# A minibinder against a (2Fe-2S) ferredoxin domain-containing protein

The target was a (2Fe-2S) ferredoxin domain-containing protein from Bdellovibrionales.

Target sequence: MKTYNTPWSTGSIFICSKCGGSFDNPEMAEKLKTELRIHLKDQDGNKKIRVMVSGCLNVCIDNEQAVVYQPVSGVTETFTIGSNLEENIQEMKGILGKKLESV

Starting binder: MKQVELNGRWYEVDANSSDDFSEKVLALIKANGVELDPNRSIHFVPFYVRDGDDEYFAIAAINLRIDSAAIEFFASEEEAFAELENY

Here is the predicted structure of the unmutated complex.
């Protein structure tokens, strides 16, 4: 079996598909992925950061959405954001902006 | 029932959710001797999925740092690789 190099240059976002079930928004991860990919494309960042929906990230906190930022080089960042879609979109846009500014 | 093709061999995957499917596919990839470089955080593993008469192509983005996978589905192998090359 053959693996491939990642085409994005800065890193990737993994959004847990399971967390939304704990706060009555099972589609949270997919909605975030869609909105953040649109945002990245508008910022010419879609080739730098890939936003993906993943399986369990082993961070199980009720009413919080687990997210991992995996840089191409550097330390893996595991964190949570809230349970409100609009607030999460804005918070993630800020996080992505900082990543795009940092090399 | 979904079937997954890895290394020329088909496996049955009885998954109850997308999260369960990702976990089972990751386990299959690890068990089948795929050479994953421990110094790389992300590996892309392409595979076929069969669901009845429907066949789809998929790519697993395996994150070794958190032992998790994100799986994306594509209508064809050509669409999947075009997306990777156009990123």
């Amino acid at each position: 079996m053959k693996t491939y190099n990642t085409p994005w240059s800065t890193g990737s976002i993994f959004i847990c598909s399971k967390c939304g079930g704990s706060f009555d928004n099972p589609e949270m991860a997919e909605k975030l992925k869609t909105e953040l990919r649109i945002h990245l494309k508008d910022q010419d960042g879609n080739k730098k950061i890939r936003v993906m929906v993943s399986g369990c990230l082993n961070v199980c906190i009720d009413n919080e959405q687990a997210v991992v930022y995996q840089p191409v080089s550097g330390v893996t960042e595991t964190f949570t954001i809230g349970s409100n879609l609009e607030e999460n979109i804005q918070e993630m846009k800020g996080i992505l902006g900082k990543k795009l500014e940092s090399v | 029932m979904k079937q997954v093709e890895l290394n020329g061999r088909w496996y049955e995957v009885d998954a109850n959710s997308s999260d369960d499917f990702s976990e089972k596919v990751l386990a299959l990839i690890k068990a089948n001797g795929v050479e994953l470089d421990p110094n790389r955080s992300i590996h892309f593993v392409p595979f076929y999925v069969r669901d009845g008469d429907d066949e789809y192509f998929a790519i697993a983005a395996i994150n070794l740092r958190i032992d998790s996978a994100a799986i994306e589905f594509f209508a064809s192998e050509e669409e999947a690789f075009a997306e990777l090359e156009n990123y």

All structures and outcomes here were computed, and none was confirmed by experiment.

## The interface rim and the binder's C-terminus

With Glu35Asp, the binder's predicted hold on the target was essentially unchanged. The loop glutamate had only grazed target Thr3, and the shorter aspartate found no steady partner. The starting binder remained the reference, the best design so far and the basis for the next step.

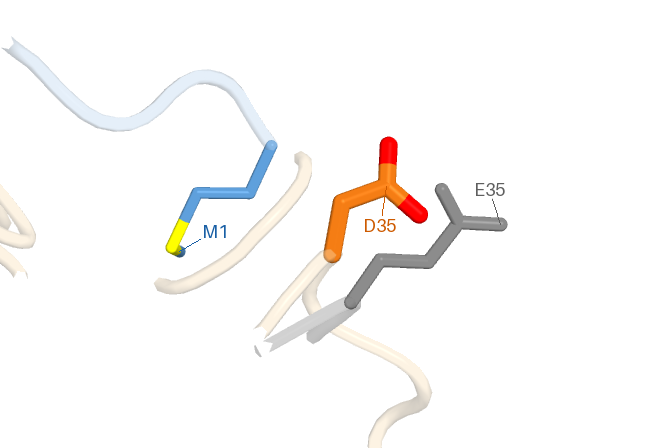
Glu35Asp beside target Met1, with the old side chain gray, the new one orange and the target blue. Dashes in these pictures mark polar contacts in a single prediction; the discussion ignores those that don't recur across predictions.

Ser22Asn left predicted affinity about as it was. In the binder's first helix, serine had brushed target Gly55, and asparagine reached target Ser54 as well, but just as lightly.

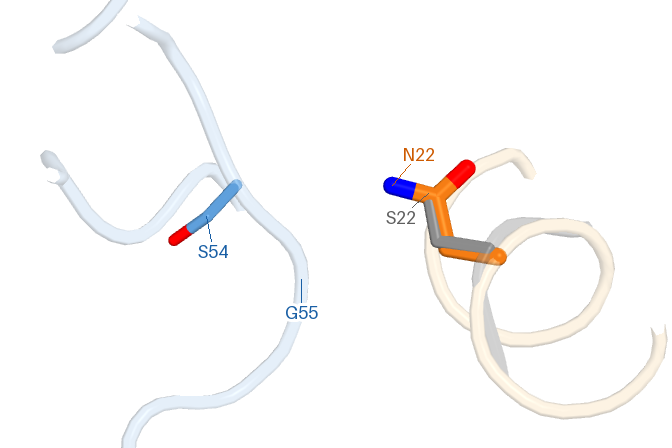
Ser22Asn with target Ser54 and Gly55.

Tyr87Asn was evaluated for its effect on binding, and the computed call was favorable. The terminal tyrosine had rested against target Pro7, Trp8 and Arg50, hydrogen-bonding to the arginine. Asparagine gave up only the proline contact and added hydrogen bonds to the target backbone at Asn46 and Ile49, which its compact amide probably suited better. Binder Leu84 also met target Trp8, and the backbone of binder Glu85 bonded to target Lys47. This design became the reference.

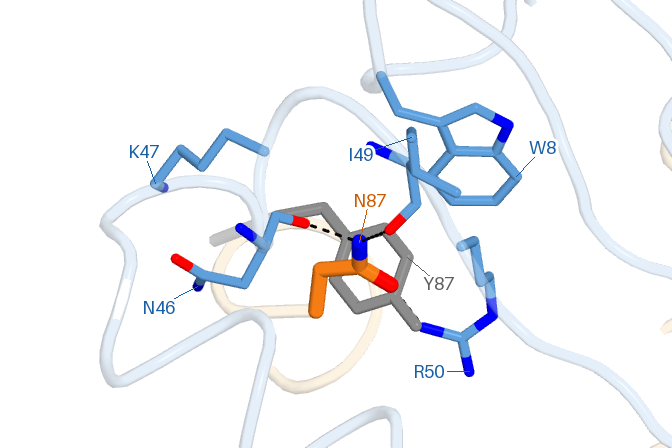
Tyr87Asn, the old binder overlaid on the new pose, with target Trp8, Asn46, Ile49 and Arg50.

With Ile29Leu + Arg40Gly + Asn87Tyr, the modelled hold loosened. Leucine drew back from target Met1, glycine lost the arginine's hydrogen bond to the target Tyr4 backbone, and tyrosine made none of the asparagine's hydrogen bonds. The previous step made the reversal at position 87 a likely contributor, though the other substitutions may have shared the cost.

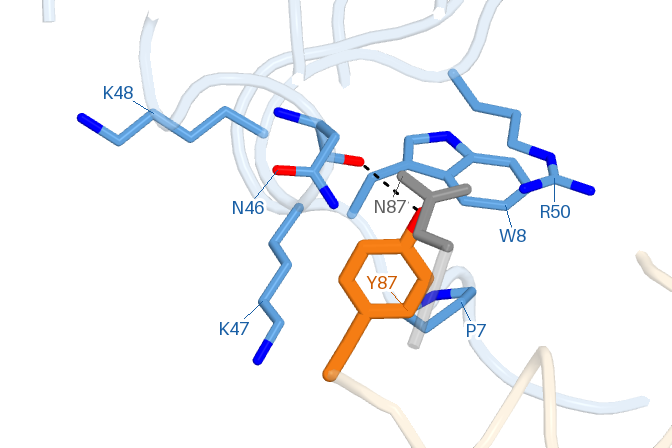
Asn87Tyr, the old binder overlaid on the new pose, with target Trp8, Asn46, Lys47 and Arg50.

## The binder's helices and third strand

Ser18Lys made little difference to predicted affinity. A faint contact with target Ser17 gave way to a salt bridge with target Glu30. Losses elsewhere, including the backbone hydrogen bond between binder Phe44 and target Tyr4, may have offset it.

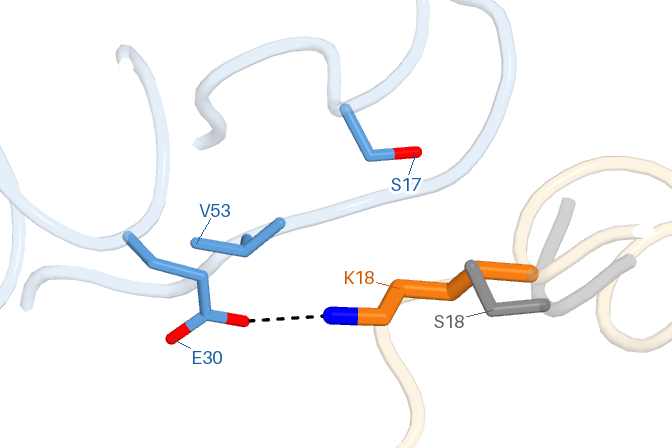
Ser18Lys with target Ser17, Glu30 and Val53.

For Glu23Asp, the computed call on binding was neutral. Glutamate had no steady target contact, and aspartate only skimmed target Gly55 and Cys56, suggesting a peripheral position.

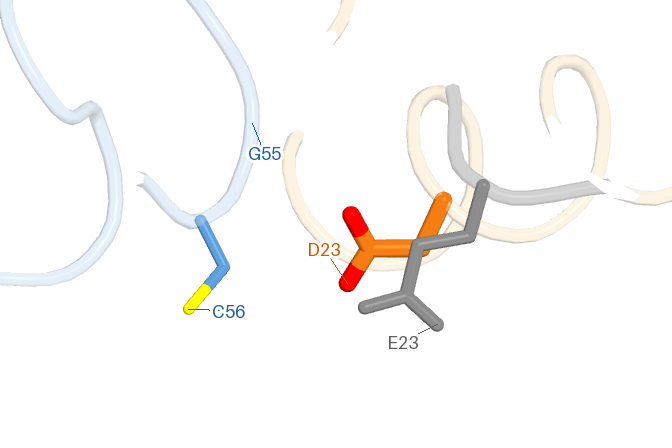
Glu23Asp with target Gly55 and Cys56.

With Phe81Tyr, the predicted hold stayed much the same. The ring still lay against target Tyr4 and now hydrogen-bonded to it, while binder Phe44 exchanged its backbone bond to that residue for packing.

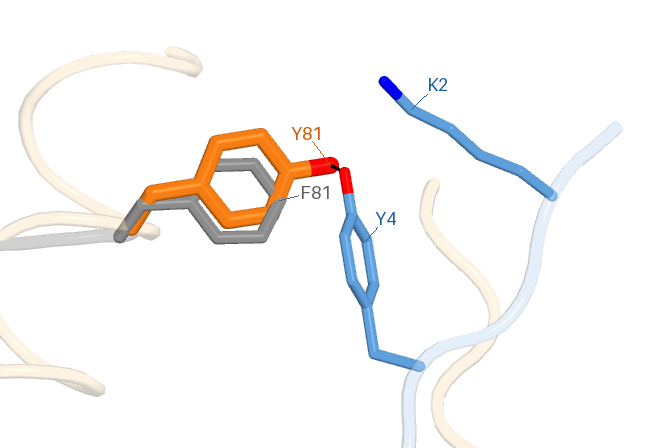
Phe81Tyr with target Lys2 and Tyr4.

Phe44Leu greatly improved predicted affinity. Phenylalanine, in the third strand, had paired with the backbone of target Tyr4 and leaned on target Thr6 and Trp8. Leucine kept all of this and also nestled against target Tyr4 and Asn5, while binder Arg40 and Val45 gained contacts with target Thr3. The smaller hydrophobic side chain probably let the target's N-terminal segment settle more closely. This became the reference, carrying Tyr87Asn with it.

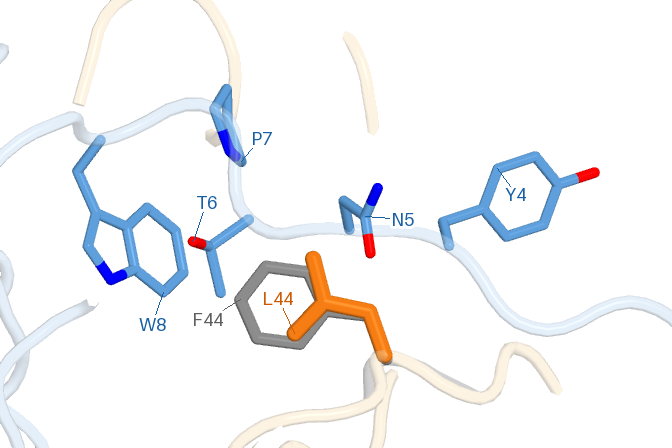
Phe44Leu with target Tyr4 through Trp8.

## The binder's loops and fifth strand

Glu35Asp was evaluated again on this reference, and the computed call was neutral. A glancing contact with target Thr3 spread to target Met1 and Lys2 without becoming firm.

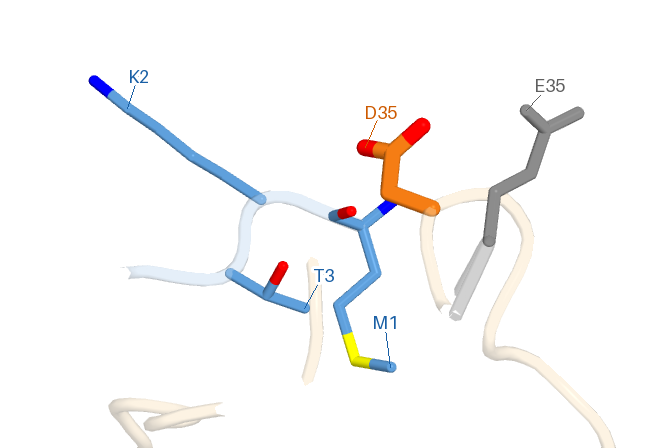
Glu35Asp with target Met1, Lys2 and Thr3.

With Ile66Tyr, the predicted hold loosened sharply. The loop isoleucine had sat against target Val68. Tyrosine also reached target Leu57, Thr76 and Thr78, hydrogen-bonding to the last, but binder Asp19 lost its contacts with target Gly55 and Cys56. The bulky ring may have displaced the neighboring interface, as its own contacts did not explain the drop.

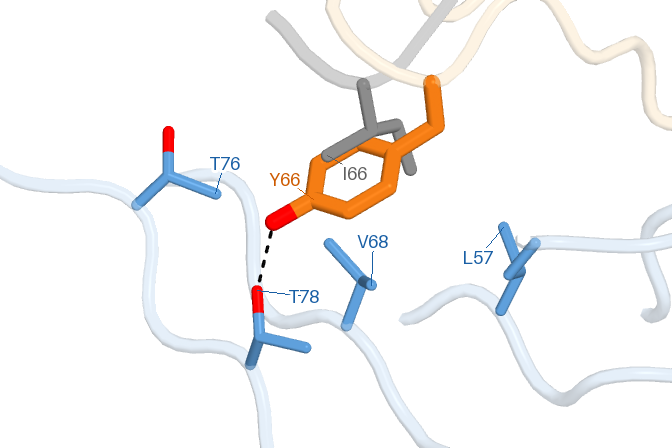
Ile66Tyr with target Leu57, Val68, Thr76 and Thr78.

Val34Ile left modelled affinity about level. Both branched side chains lay against target Met1, so the extra carbon apparently added little. Binder Glu83 lost its salt bridge to target Arg50 without evident cost.

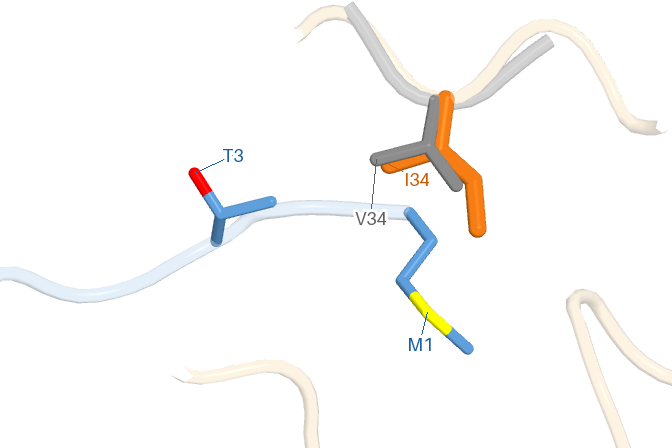
Val34Ile with target Met1 and Thr3.

The call on Arg65Asn was neutral for predicted binding. Arginine had stretched across target Gln70 and Thr76, whereas asparagine hydrogen-bonded to that glutamine, seemingly an even exchange.

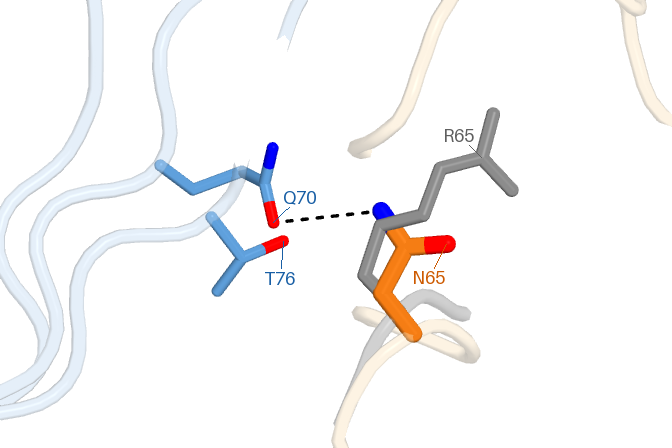
Arg65Asn with target Gln70 and Thr76.

With Ser22Asn + Glu35Asp + Glu85Phe, the computed hold hardly moved. The first two positions stayed marginal. In the second helix, phenylalanine settled against target Tyr4 and Pro7, where glutamate had only grazed target Pro7 and Lys47. Binder Asp19 again lost target Gly55 and Cys56, so that loss alone was unlikely to explain the Ile66Tyr result.

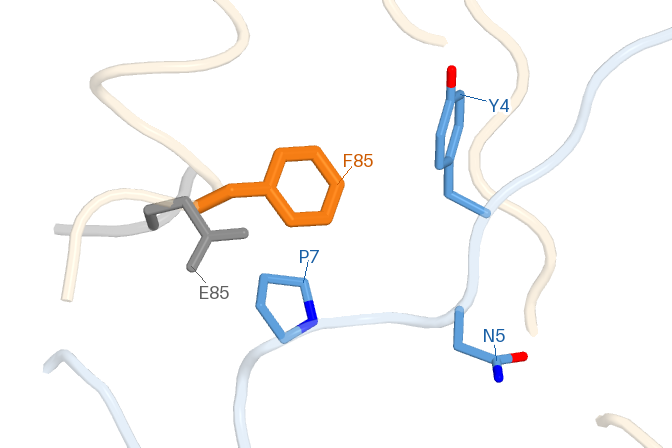
Glu85Phe with target Tyr4, Asn5 and Pro7.

Arg65Lys left predicted affinity roughly as it was. Lysine kept the charge but made only light contact with target Gln70, Gly74 and Thr76, suggesting that the arginine's closer packing was dispensable.

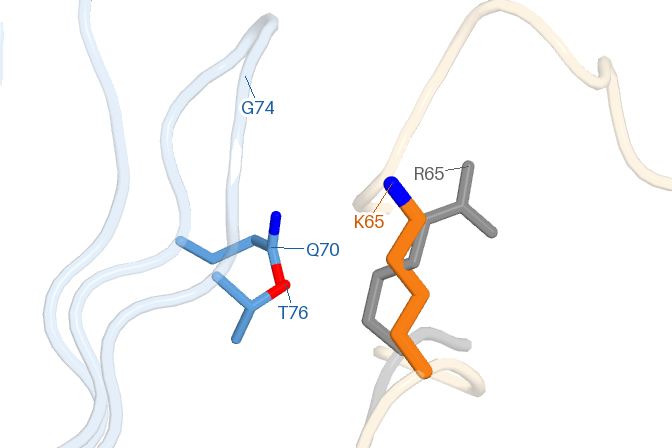
Arg65Lys with target Gln70, Gly74 and Thr76.

Ser68Tyr was evaluated next, and the computed call on binding was unfavorable. Serine, in the fifth strand, had hydrogen-bonded to the target Cys56 backbone. Tyrosine instead covered target Ser54 and Gly55 and bonded to the glycine's backbone, while binder Ala69 lost its own backbone bond to that glycine. The ring probably crowded a place where the two main chains ran close together.

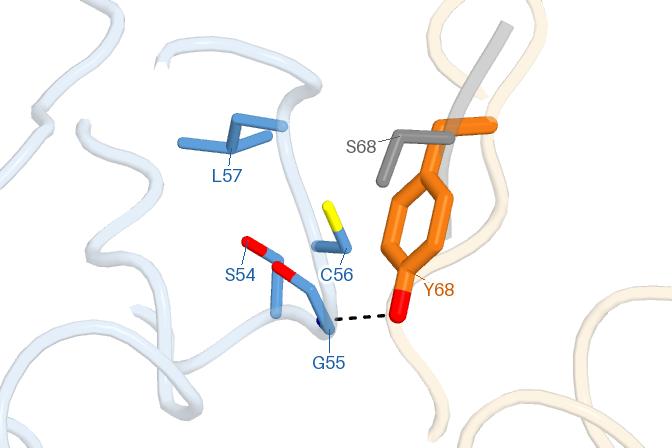
Ser68Tyr with target Ser54 through Leu57.

## The target's strands and flanking loops

With Asp19Ser + Ser22Asn + Ile42Val, the predicted hold tightened. Ser19 kept the aspartate's contact with target Lys18 and its bond to the target Cys56 backbone, but no longer packed against target Gly55. Binder Asn22 remained marginal, and Val42 met target Thr6, Phe14 and Gln70 as isoleucine had. Farther away, binder Asn32, Gly33 and Val34 gained contacts with the target's N-terminus, including a backbone bond from Gly33 to target Met1.

Ser22Asn had been neutral alone, which hinted that one or both of the smaller side chains eased the fit, but neither was isolated. All three substitutions passed into the new reference.

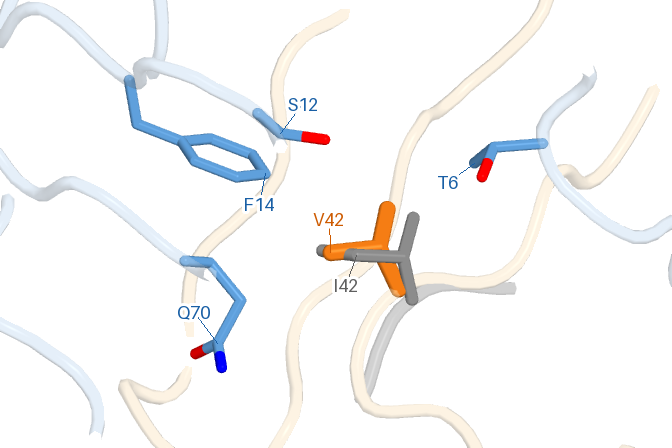
Ile42Val with target Thr6, Ser12, Phe14 and Gln70.

Glu35Asp + Ile71Met + Glu72Leu greatly weakened predicted affinity. Binder Glu72 had formed salt bridges with target Arg37 and Arg50, and leucine offered only contact with target Met52. Asp35 lost the backbone bonds that Glu35 by now made to target Met1 and Thr3, while position 71 brushed target Val53 either way. Removing the arginines' counter-charge was a plausible cause, though it could not be separated from the other substitutions.

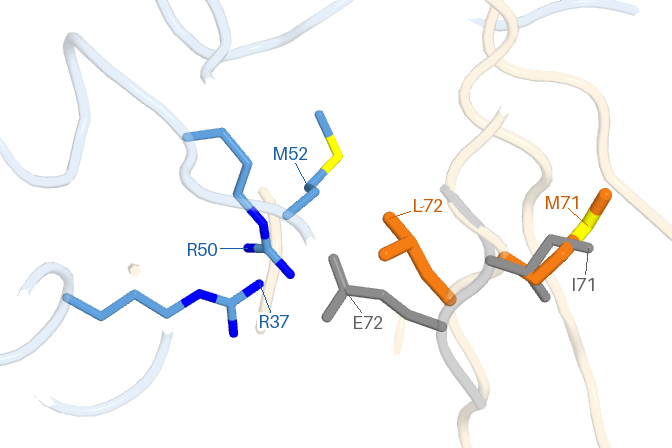
Glu72Leu and Ile71Met with target Arg37, Arg50 and Met52.

For Arg40Phe, the modelled effect on binding was neutral. The ring kept the arginine's contact with target Asn5 and added target Val72, suggesting that this loop position accepted quite different large side chains.

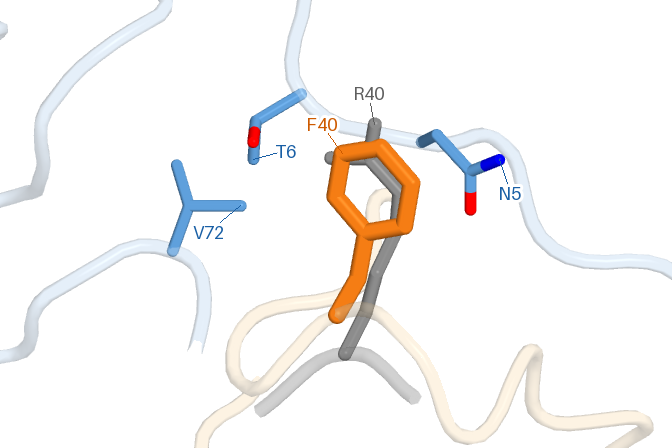
Arg40Phe with target Asn5, Thr6 and Val72.

With Val34Trp + Arg65Tyr + Asn87Ala, the predicted hold became far looser. Tryptophan kept target Met1 but not Thr3, and binder Gly33 and Glu35 lost their backbone bonds to that methionine. Binder Tyr65 lay more firmly against target Gln70 than arginine had. Alanine lost the asparagine's bonds to target Asn46 and Arg50, making only a backbone bond to target Lys47. Either a crowded loop or the missing amide could have accounted for the decline.

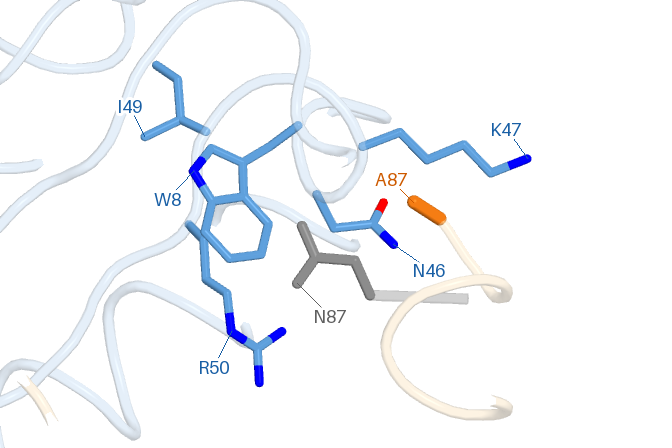
Asn87Ala with target Trp8, Asn46, Lys47, Ile49 and Arg50.

## The interface as a whole

The best design carried Asp19Ser + Ser22Asn + Ile42Val + Phe44Leu + Tyr87Asn. It was predicted to bind far better than the start, with a confidently modelled interface.

Final binder: MKQVELNGRWYEVDANSSSDFNEKVLALIKANGVELDPNRSVHLVPFYVRDGDDEYFAIAAINLRIDSAAIEFFASEEEAFAELENN

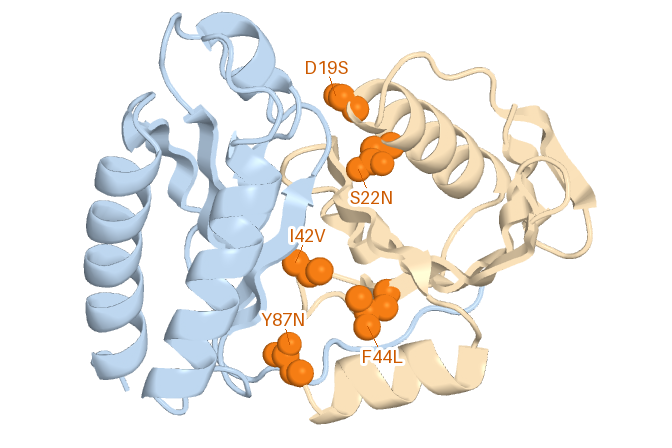
The final complex, with the target pale blue, the binder pale orange and the side chains that differ from the start as orange spheres.

The predictions most clearly favored leucine over phenylalanine at binder position 44, against target Tyr4 to Trp8, and asparagine over tyrosine at 87, bonding to target Asn46 and Arg50. On the weaker evidence of combined substitutions, they favored an acid at 72 facing target Arg37 and Arg50, a small polar residue at 19, a compact hydrophobe at 42, and backbone pairing between binder residues 33 to 35 and the target's N-terminus. Binder Ala61, Asn63 and Ala70 covered the patch around target Phe14, Met52 and Gln70, but were never varied.

The predictions disfavored tyrosine in place of the aliphatic isoleucine at binder position 66, beside target Val68, or the small serine at 68, beside the target Gly55 and Cys56 backbone. Single substitutions at binder positions 18, 22, 23, 40, 65 and 81 made little difference. Overall, the models favored modestly sized side chains that preserved backbone hydrogen bonds and the charge pairing at 72, and did not reward contacts gained through added bulk.